The target is CutA, a bacterial divalent-cation tolerance protein.

Target sequence: MDTQALQVFVTFPTRESAESVAEGLVANHLAACAQILGPIKSVYRWQGQVESASEWLCLIKTSQKAFQDLANFVKSRHPYEVPEIIAVPICDGIPAYLNWLFESLRI

Starting binder: GREKRRLMEEIRRKIELIEEAMEEFREALREKYRERLEQVKSGAERRRVLHERWIEQHKFYRRADKEIRALREKLEELERQ

Here is the predicted structure of the unmutated complex.
Amino acid sequence: MDTQALQVFVTFPTRESAESVAEGLVANHLAACAQILGPIKSVYRWQGQVESASEWLCLIKTSQKAFQDLANFVKSRHPYEVPEIIAVPICDGIPAYLNWLFESLRI
Amino acid sequence: GREKRRLMEEIRRKIELIEEAMEEFREALREKYRERLEQVKSGAERRRVLHERWIEQHKFYRRADKEIRALREKLEELERQ
Repeated sequence: MDTQALQVFVTFPTRESAESVAEGLVANHLAACAQILGPIKSVYRWQGQVESASEWLCLIKTSQKAFQDLANFVKSRHPYEVPEIIAVPICDGIPAYLNWLFESLRI
Repeated sequence: GREKRRLMEEIRRKIELIEEAMEEFREALREKYRERLEQVKSGAERRRVLHERWIEQHKFYRRADKEIRALREKLEELERQ
């Protein structure tokens, strides 16, 4: 029984890759939905230097049970070798919405 | 019965072969772009090269994913029989 909903964050270097992966996640029942925000400004250190870039942030609704399969799907289709894939628990929500979320992940 | 199980096994095997081909293609792309990625001089150049590699992979993966999805639908139909 899958009872823990997750908000997953994934960043992409391009809008095209964000859209492709988000659509694939929903089509394969690995995510209930995904919002794509962008462009965002990412600030990070690369080879000792602080850099910035425009990126696209996916907000993905899924479950703990689906997380590993979701992460594998994203990793295999992400431009980066080690993409940002992190999750936080959804501690609460409107019951009808949460029910829909879990139902969307069932085949 | 026996024929249904054999057909389902063949479909699963075909999915496995497609998934293996996807991994081989991804690995080949990593090797194809290895030297260019070692020679990049900025994060921006790195991202452009990675996007180019991603476009090649995406063309292959999009077709492979569609085929896998169709095969999985056929498995689900057979399971209901």

Every structure and every effect on binding described here is a computed prediction, not a measurement.

Should the R46N+Y61H mutant count as a downgrade from the template, the best design so far, which for now is the starting binder?

Prediction: Yes, a downgrade. Both edits sit in the binder's second helix. N46 still rests against target W46, as the arginine did, but H61 only grazes target S76 and R77, whereas Y61 lay against R77. The smaller ring probably gives that long arginine side chain too little surface to lean on. Neither edit is kept.

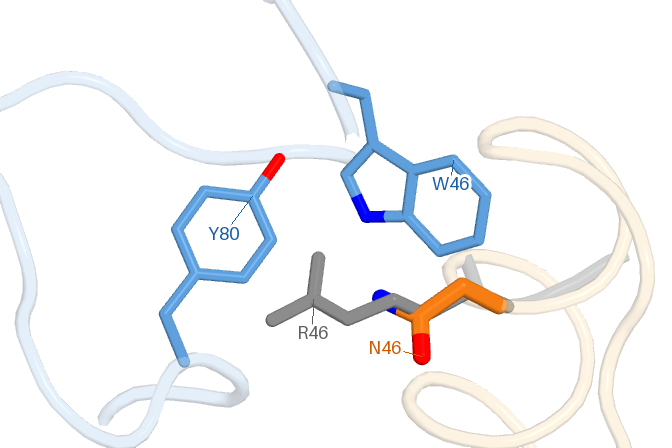
The R46N edit beside target W46 and Y80, with the old side chain in gray, the new one in orange and target residues in blue. In every panel, a dashed line is a polar contact in that particular model; some don't hold up in repeat predictions, and the text doesn't count them.

Should we expect R53V+D65Q+R69K to boost binding?

Prediction: No, expect a steep decline. In the template's second helix, R53 hydrogen-bonds to the backbone of target P79 and forms a salt bridge with target E81. Binder D65 pairs with target R77, while R69 only brushes target A27 and N28. The mutant cannot be placed reliably on CutA, so its contacts are unknown, but removing the charges at 53 and 65 is a plausible cause.

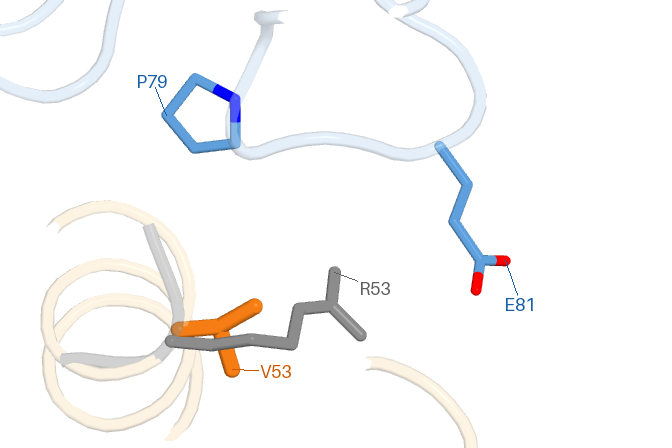
The R53V edit with target P79 and E81.

Which word fits the predicted binding of S42M+R47V: stronger or weaker?

Prediction: Neither; about equal. In the binder's loop, M42 settles against target W46 and E51, which serine hardly reached. Nearby, V47 keeps the arginine's contact with target P13 but loses target A53 and the hydrogen bond to target Y44. Binder R26, V40 and G43 also shed contacts. Gains and losses may cancel, and the template stays as it is.

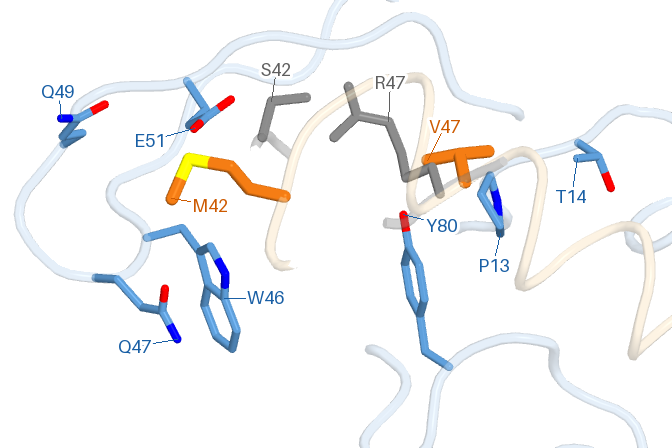
The R47V and S42M edits among target residues including P13, W46, E51 and Y80.

True or false: R30K+R47I+D65R is expected to make a weaker binder.

Prediction: True, far weaker. No dependable bound structure emerges. In the template, first-helix R30 pairs with target E81, R47 hydrogen-bonds to target Y44, and D65 pairs with target R77. Since valine at 47 was tolerated alongside S42M, the similar isoleucine is a less obvious suspect than D65R, which would set a positive charge against target R77.

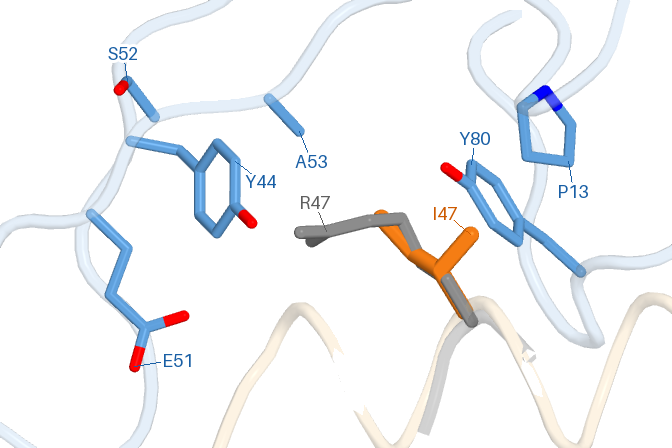
The R47I edit with target P13, Y44, A53 and their neighbors.

Thinking about R46E+I55R+E79H for the binder: worth it?

Prediction: Probably, yes; binding is expected to improve. Binder E46 keeps the packing against target W46 and adds a hydrogen bond, as suits a carboxylate facing a tryptophan's ring NH. R55 forms a salt bridge with target E16, where isoleucine had no lasting contact. Binder position 79 has no steady partner before or after. The new polar contacts likely explain the gain, and all three edits enter the template.

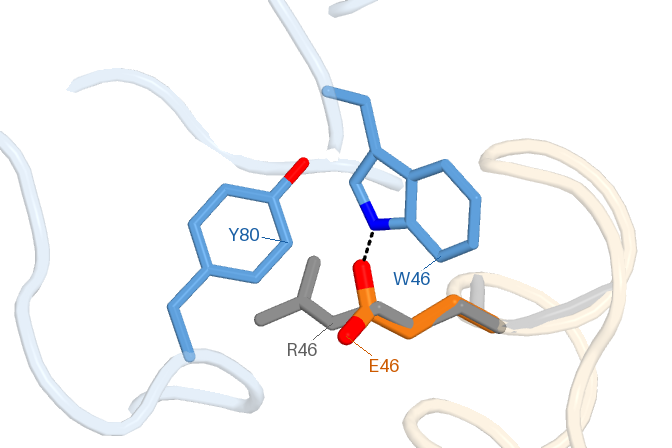
The R46E edit next to target W46 and Y80.

Would you expect E46R+L50K+H58K to loosen the binder's hold?

Prediction: Yes, it loosens. The restored R46 trades its hydrogen bond to target W46 for a salt bridge with target E51. K50 lies against target Y80, as leucine did, and pairs with target E81, while K58 loses the histidine's hydrogen bond to target S20. Binder R30 also loses its bridge to E81, and binder V40 and G43 lose contacts. The new salt bridges may simply displace existing interactions.

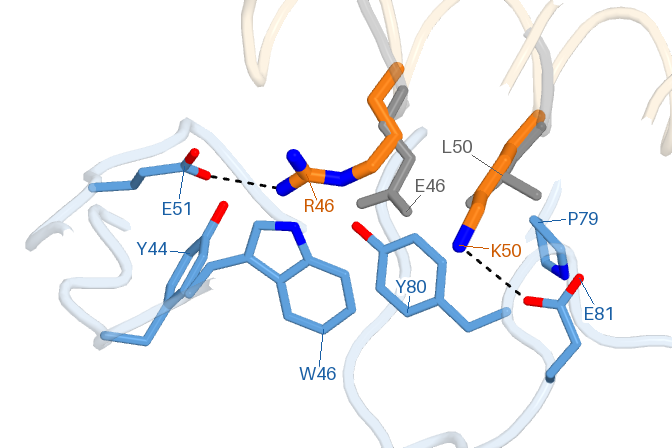
The L50K and E46R edits with target residues including W46, E51, Y80 and E81.

Is R26E+K41R+R69M a step down from the template?

Prediction: Yes, a large one. From the first helix, R26 donates hydrogen bonds to the backbone of target K75 and S76. Glutamate cannot donate to those carbonyls, and E26 drops out of the interface, probably the main cost. Loop position 41 remains at the fringe of target W46, and M69 keeps the arginine's contact with target A27 but not N28.

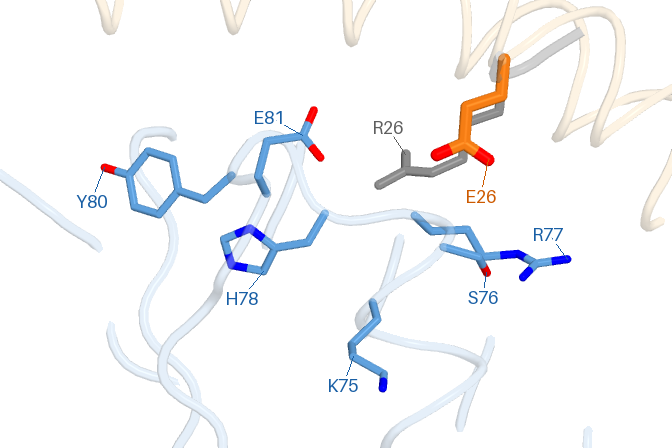
The R26E edit near target K75, S76, R77 and H78.

Should we expect better binding from S42W+H58S+Y61D?

Prediction: No, expect a sharp drop. Binder W42 gains packing against target W46, but V40 loses its own, and binder R26 and G43 lose hydrogen bonds. S58 no longer reaches target S20. D61 still touches target R77, yet forms no salt bridge despite the opposite charge. A broad ring may suit position 61 better than a charge does, though the edits cannot be separated here.

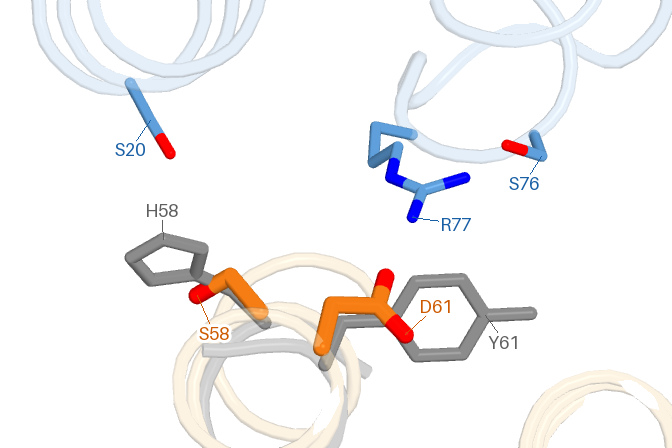
The Y61D and H58S edits with target S20, S76 and R77.

Pick the word for the modelled binding of V40A+R72N+E76H: stronger or weaker?

Prediction: Stronger. The far end of the second helix now engages CutA. Where R72 only skimmed target N28, N72 packs and hydrogen-bonds with target N28 and R106. H76, replacing an unengaged glutamate, nestles against target H29, L105 and R106 and bonds to the backbone of target E103 and S104. This new patch seems to outweigh the loop packing that A40 gives up at target W46. All three edits join the template.

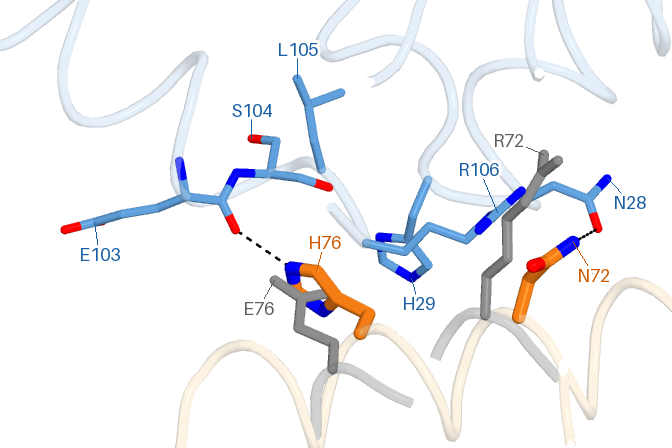
The E76H and R72N edits, with the old binder laid onto the new pose, near target N28, H29 and E103 through R106.

True or false: E46A+E73Q+L75I weakens predicted binding.

Prediction: True, it becomes weaker. Binder A46 still touches target W46 but has no side-chain group to hydrogen-bond with it. Farther along the helix, Q73 loses the glutamate's hydrogen bond and packing with target H29, and I75 loses the leucine's contact with target R106. Any of these could contribute; even conservative swaps can undo a contact.

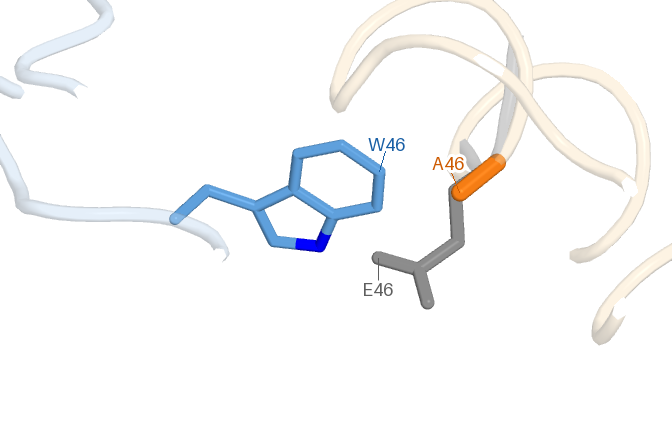
The E46A edit beside target W46.

Is R26K+Q57E+E73Q worth making?

Prediction: Probably not; binding is expected to fall a long way. Binder R26 bonds to the backbone of target K75, S76 and H78, while lysine holds only S76, suggesting that arginine's broad donor group matters beyond its charge. E57 lacks the glutamine's amide donor and loses the bond to target S76's backbone. Q73 again lets go of target H29.

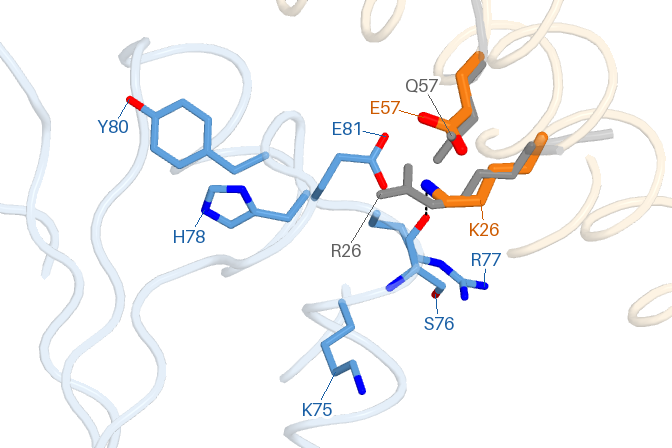
The R26K and Q57E edits along target K75 through H78.

Would you expect A40Y+R53L to loosen the grip on CutA?

Prediction: Yes, it loosens greatly. Y40 restores loop packing against target W46, but binder E46 loses its packing there, and binder H58 and E73 lose contacts too. L53 can supply neither the arginine's hydrogen bond to target P79 nor its salt bridge with target E81. Both mutants with a hydrophobic residue at 53 fare very poorly, which points to the arginine without isolating it.

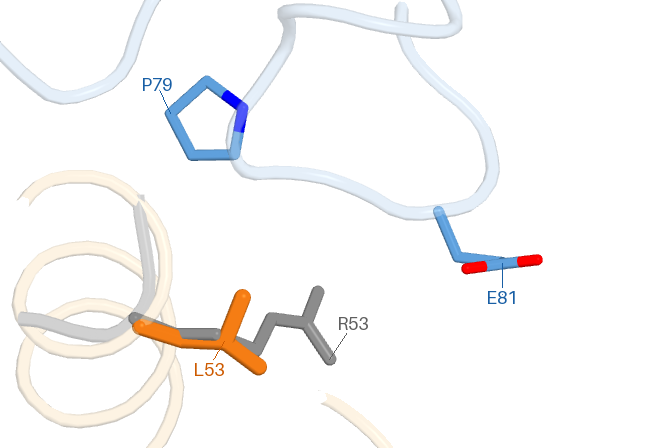
The R53L edit with target P79 and E81.

Should S42W+R69N+L75W be considered a downgrade?

Prediction: Yes, a severe downgrade. This time W42 only skirts target W46 and E51, much like serine. Binder R69 lay across target A27 and N28, with a backbone hydrogen bond to N28, but the shorter N69 scarcely meets N28. W75 loses the leucine's contact with target R106. Reach at 69 and fit at 75 may both matter, since extra bulk brings no extra contact.

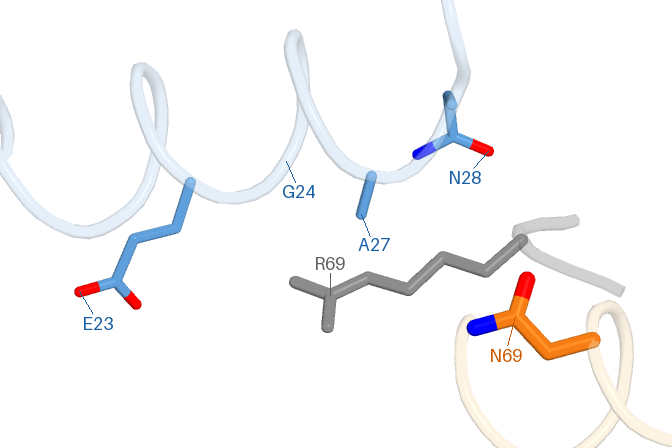
The R69N edit near target E23, G24, A27 and N28.

Is R12K+H51Y+D65W expected to give binding a lift?

Prediction: No, expect a major decline. In the first helix, K12 escapes the arginine's close approach to the like-charged target R106, but forfeits its salt bridge with target D69. Y51 keeps packing with target T14 and a hydrogen bond to target E16, whereas histidine did both with each. W65 touches target R77 without the aspartate's salt bridge. The lost polar pairings probably add up.

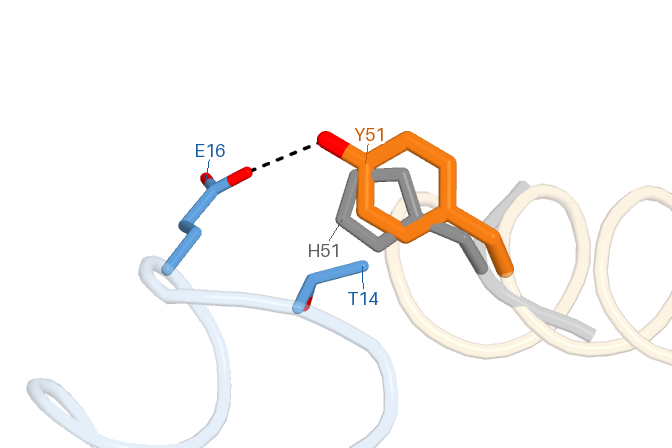
The H51Y edit with target T14 and E16.

Stronger or weaker: which describes the computed binding of E73N+R80H?

Prediction: Stronger. Near the binder's C-terminus, R80 made only glancing contact with target E103. H80 sits against that residue and hydrogen-bonds to the backbone of target E103 and L105. N73 gives up packing with target H29 but keeps the hydrogen bond, which glutamine did not. Better anchoring of the helix tip is the likely explanation, and both edits go into the template.

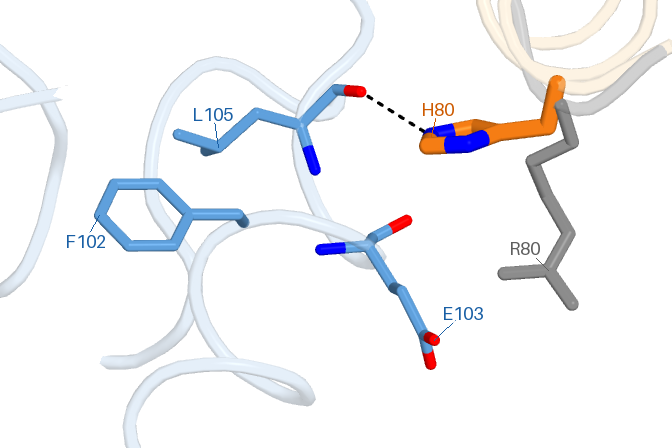
The R80H edit beside target F102, E103 and L105.

True or false: K41L+Y61K is predicted to bind CutA more weakly.

Prediction: True, and by a wide margin. Loop position 41 hardly meets target W46 with either side chain. K61 still lies against target R77, but puts a positive charge where tyrosine offered a neutral ring, and binder R69 loses a salt bridge with target E23. Repulsion probably compounds the loss of the ring, as the histidine and aspartate mutants also fell behind.

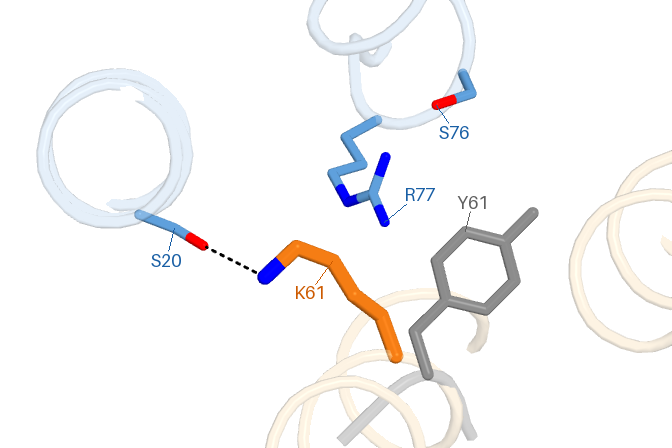
The Y61K edit with target S20, S76 and R77.

What about R26V+S42D+H76I: worth it?

Prediction: Probably not; a large loss of binding is expected. V26 abandons the arginine's hydrogen bonds to the backbone of target K75, S76 and H78. I76 loses the histidine's packing with target H29, L105 and R106, along with its bond to target E103. D42 stays as peripheral as serine. Both vacated sites appear to need hydrogen bonding that hydrocarbon side chains cannot provide, and the template is unchanged.

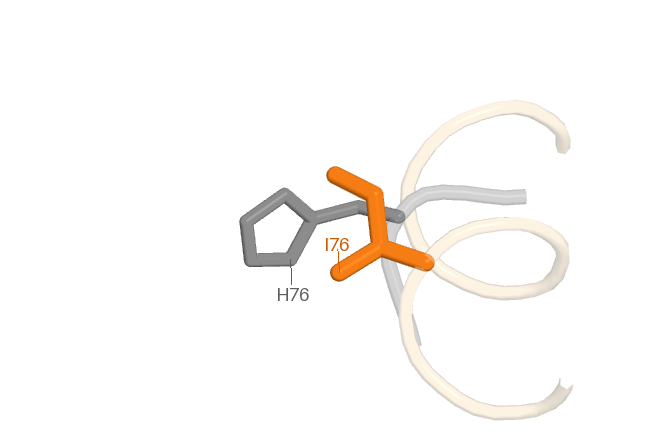
The H76I edit, with the old binder laid onto the new pose and no target residue near enough to draw.

The best design overall is the E73N+R80H mutant, which also carries R46E+I55R+E79H and V40A+R72N+E76H. It is predicted to bind far better than the starting binder, with a confidently modelled interface.

Final binder: GREKRRLMEEIRRKIELIEEAMEEFREALREKYRERLEQAKSGAEERRVLHERWREQHKFYRRADKEIRALNNKLHELHHQ

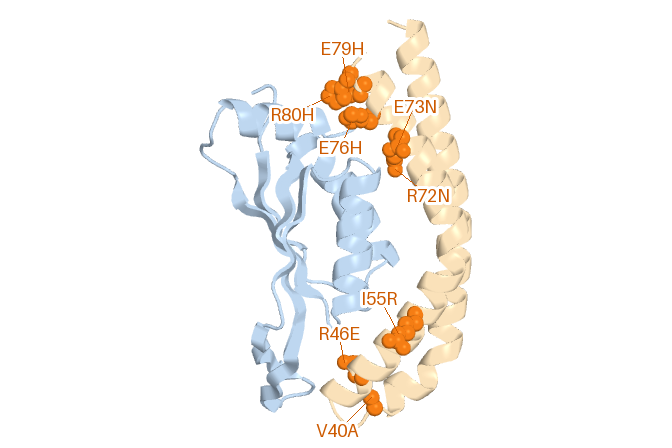
The final complex, with the target in pale blue, the binder in pale orange and side chains that differ from the start as orange spheres.

So what does CutA want from a binder? Because the edits came in groups, each position's role is an inference. The predictions favor arginine at binder positions 26 and 53 and glutamine at 57, donating hydrogen bonds to the target backbone between K75 and P79. They also favor complementary charges: binder R30 and R53 with target E81, R55 with target E16, D65 with target R77, R69 with target E23, and R12 with target D69. Rings supply much of the packing, with binder H51 at target T14 and E16, Y61 at target R77, and the never-edited W54 at target E16, S17, S20 and P79.

The predicted gains come with polar contacts added around that core: a glutamate at 46 accepting a hydrogen bond from target W46, asparagines at 72 and 73 facing target N28 and H29, and histidines at 76 and 80 gripping the target's C-terminal stretch, where binder L75 and H79 also pack. The predictions argue against hydrophobic replacements at 26, 53 or 76, positive charges facing target R77, and new contacts that come at the expense of established ones.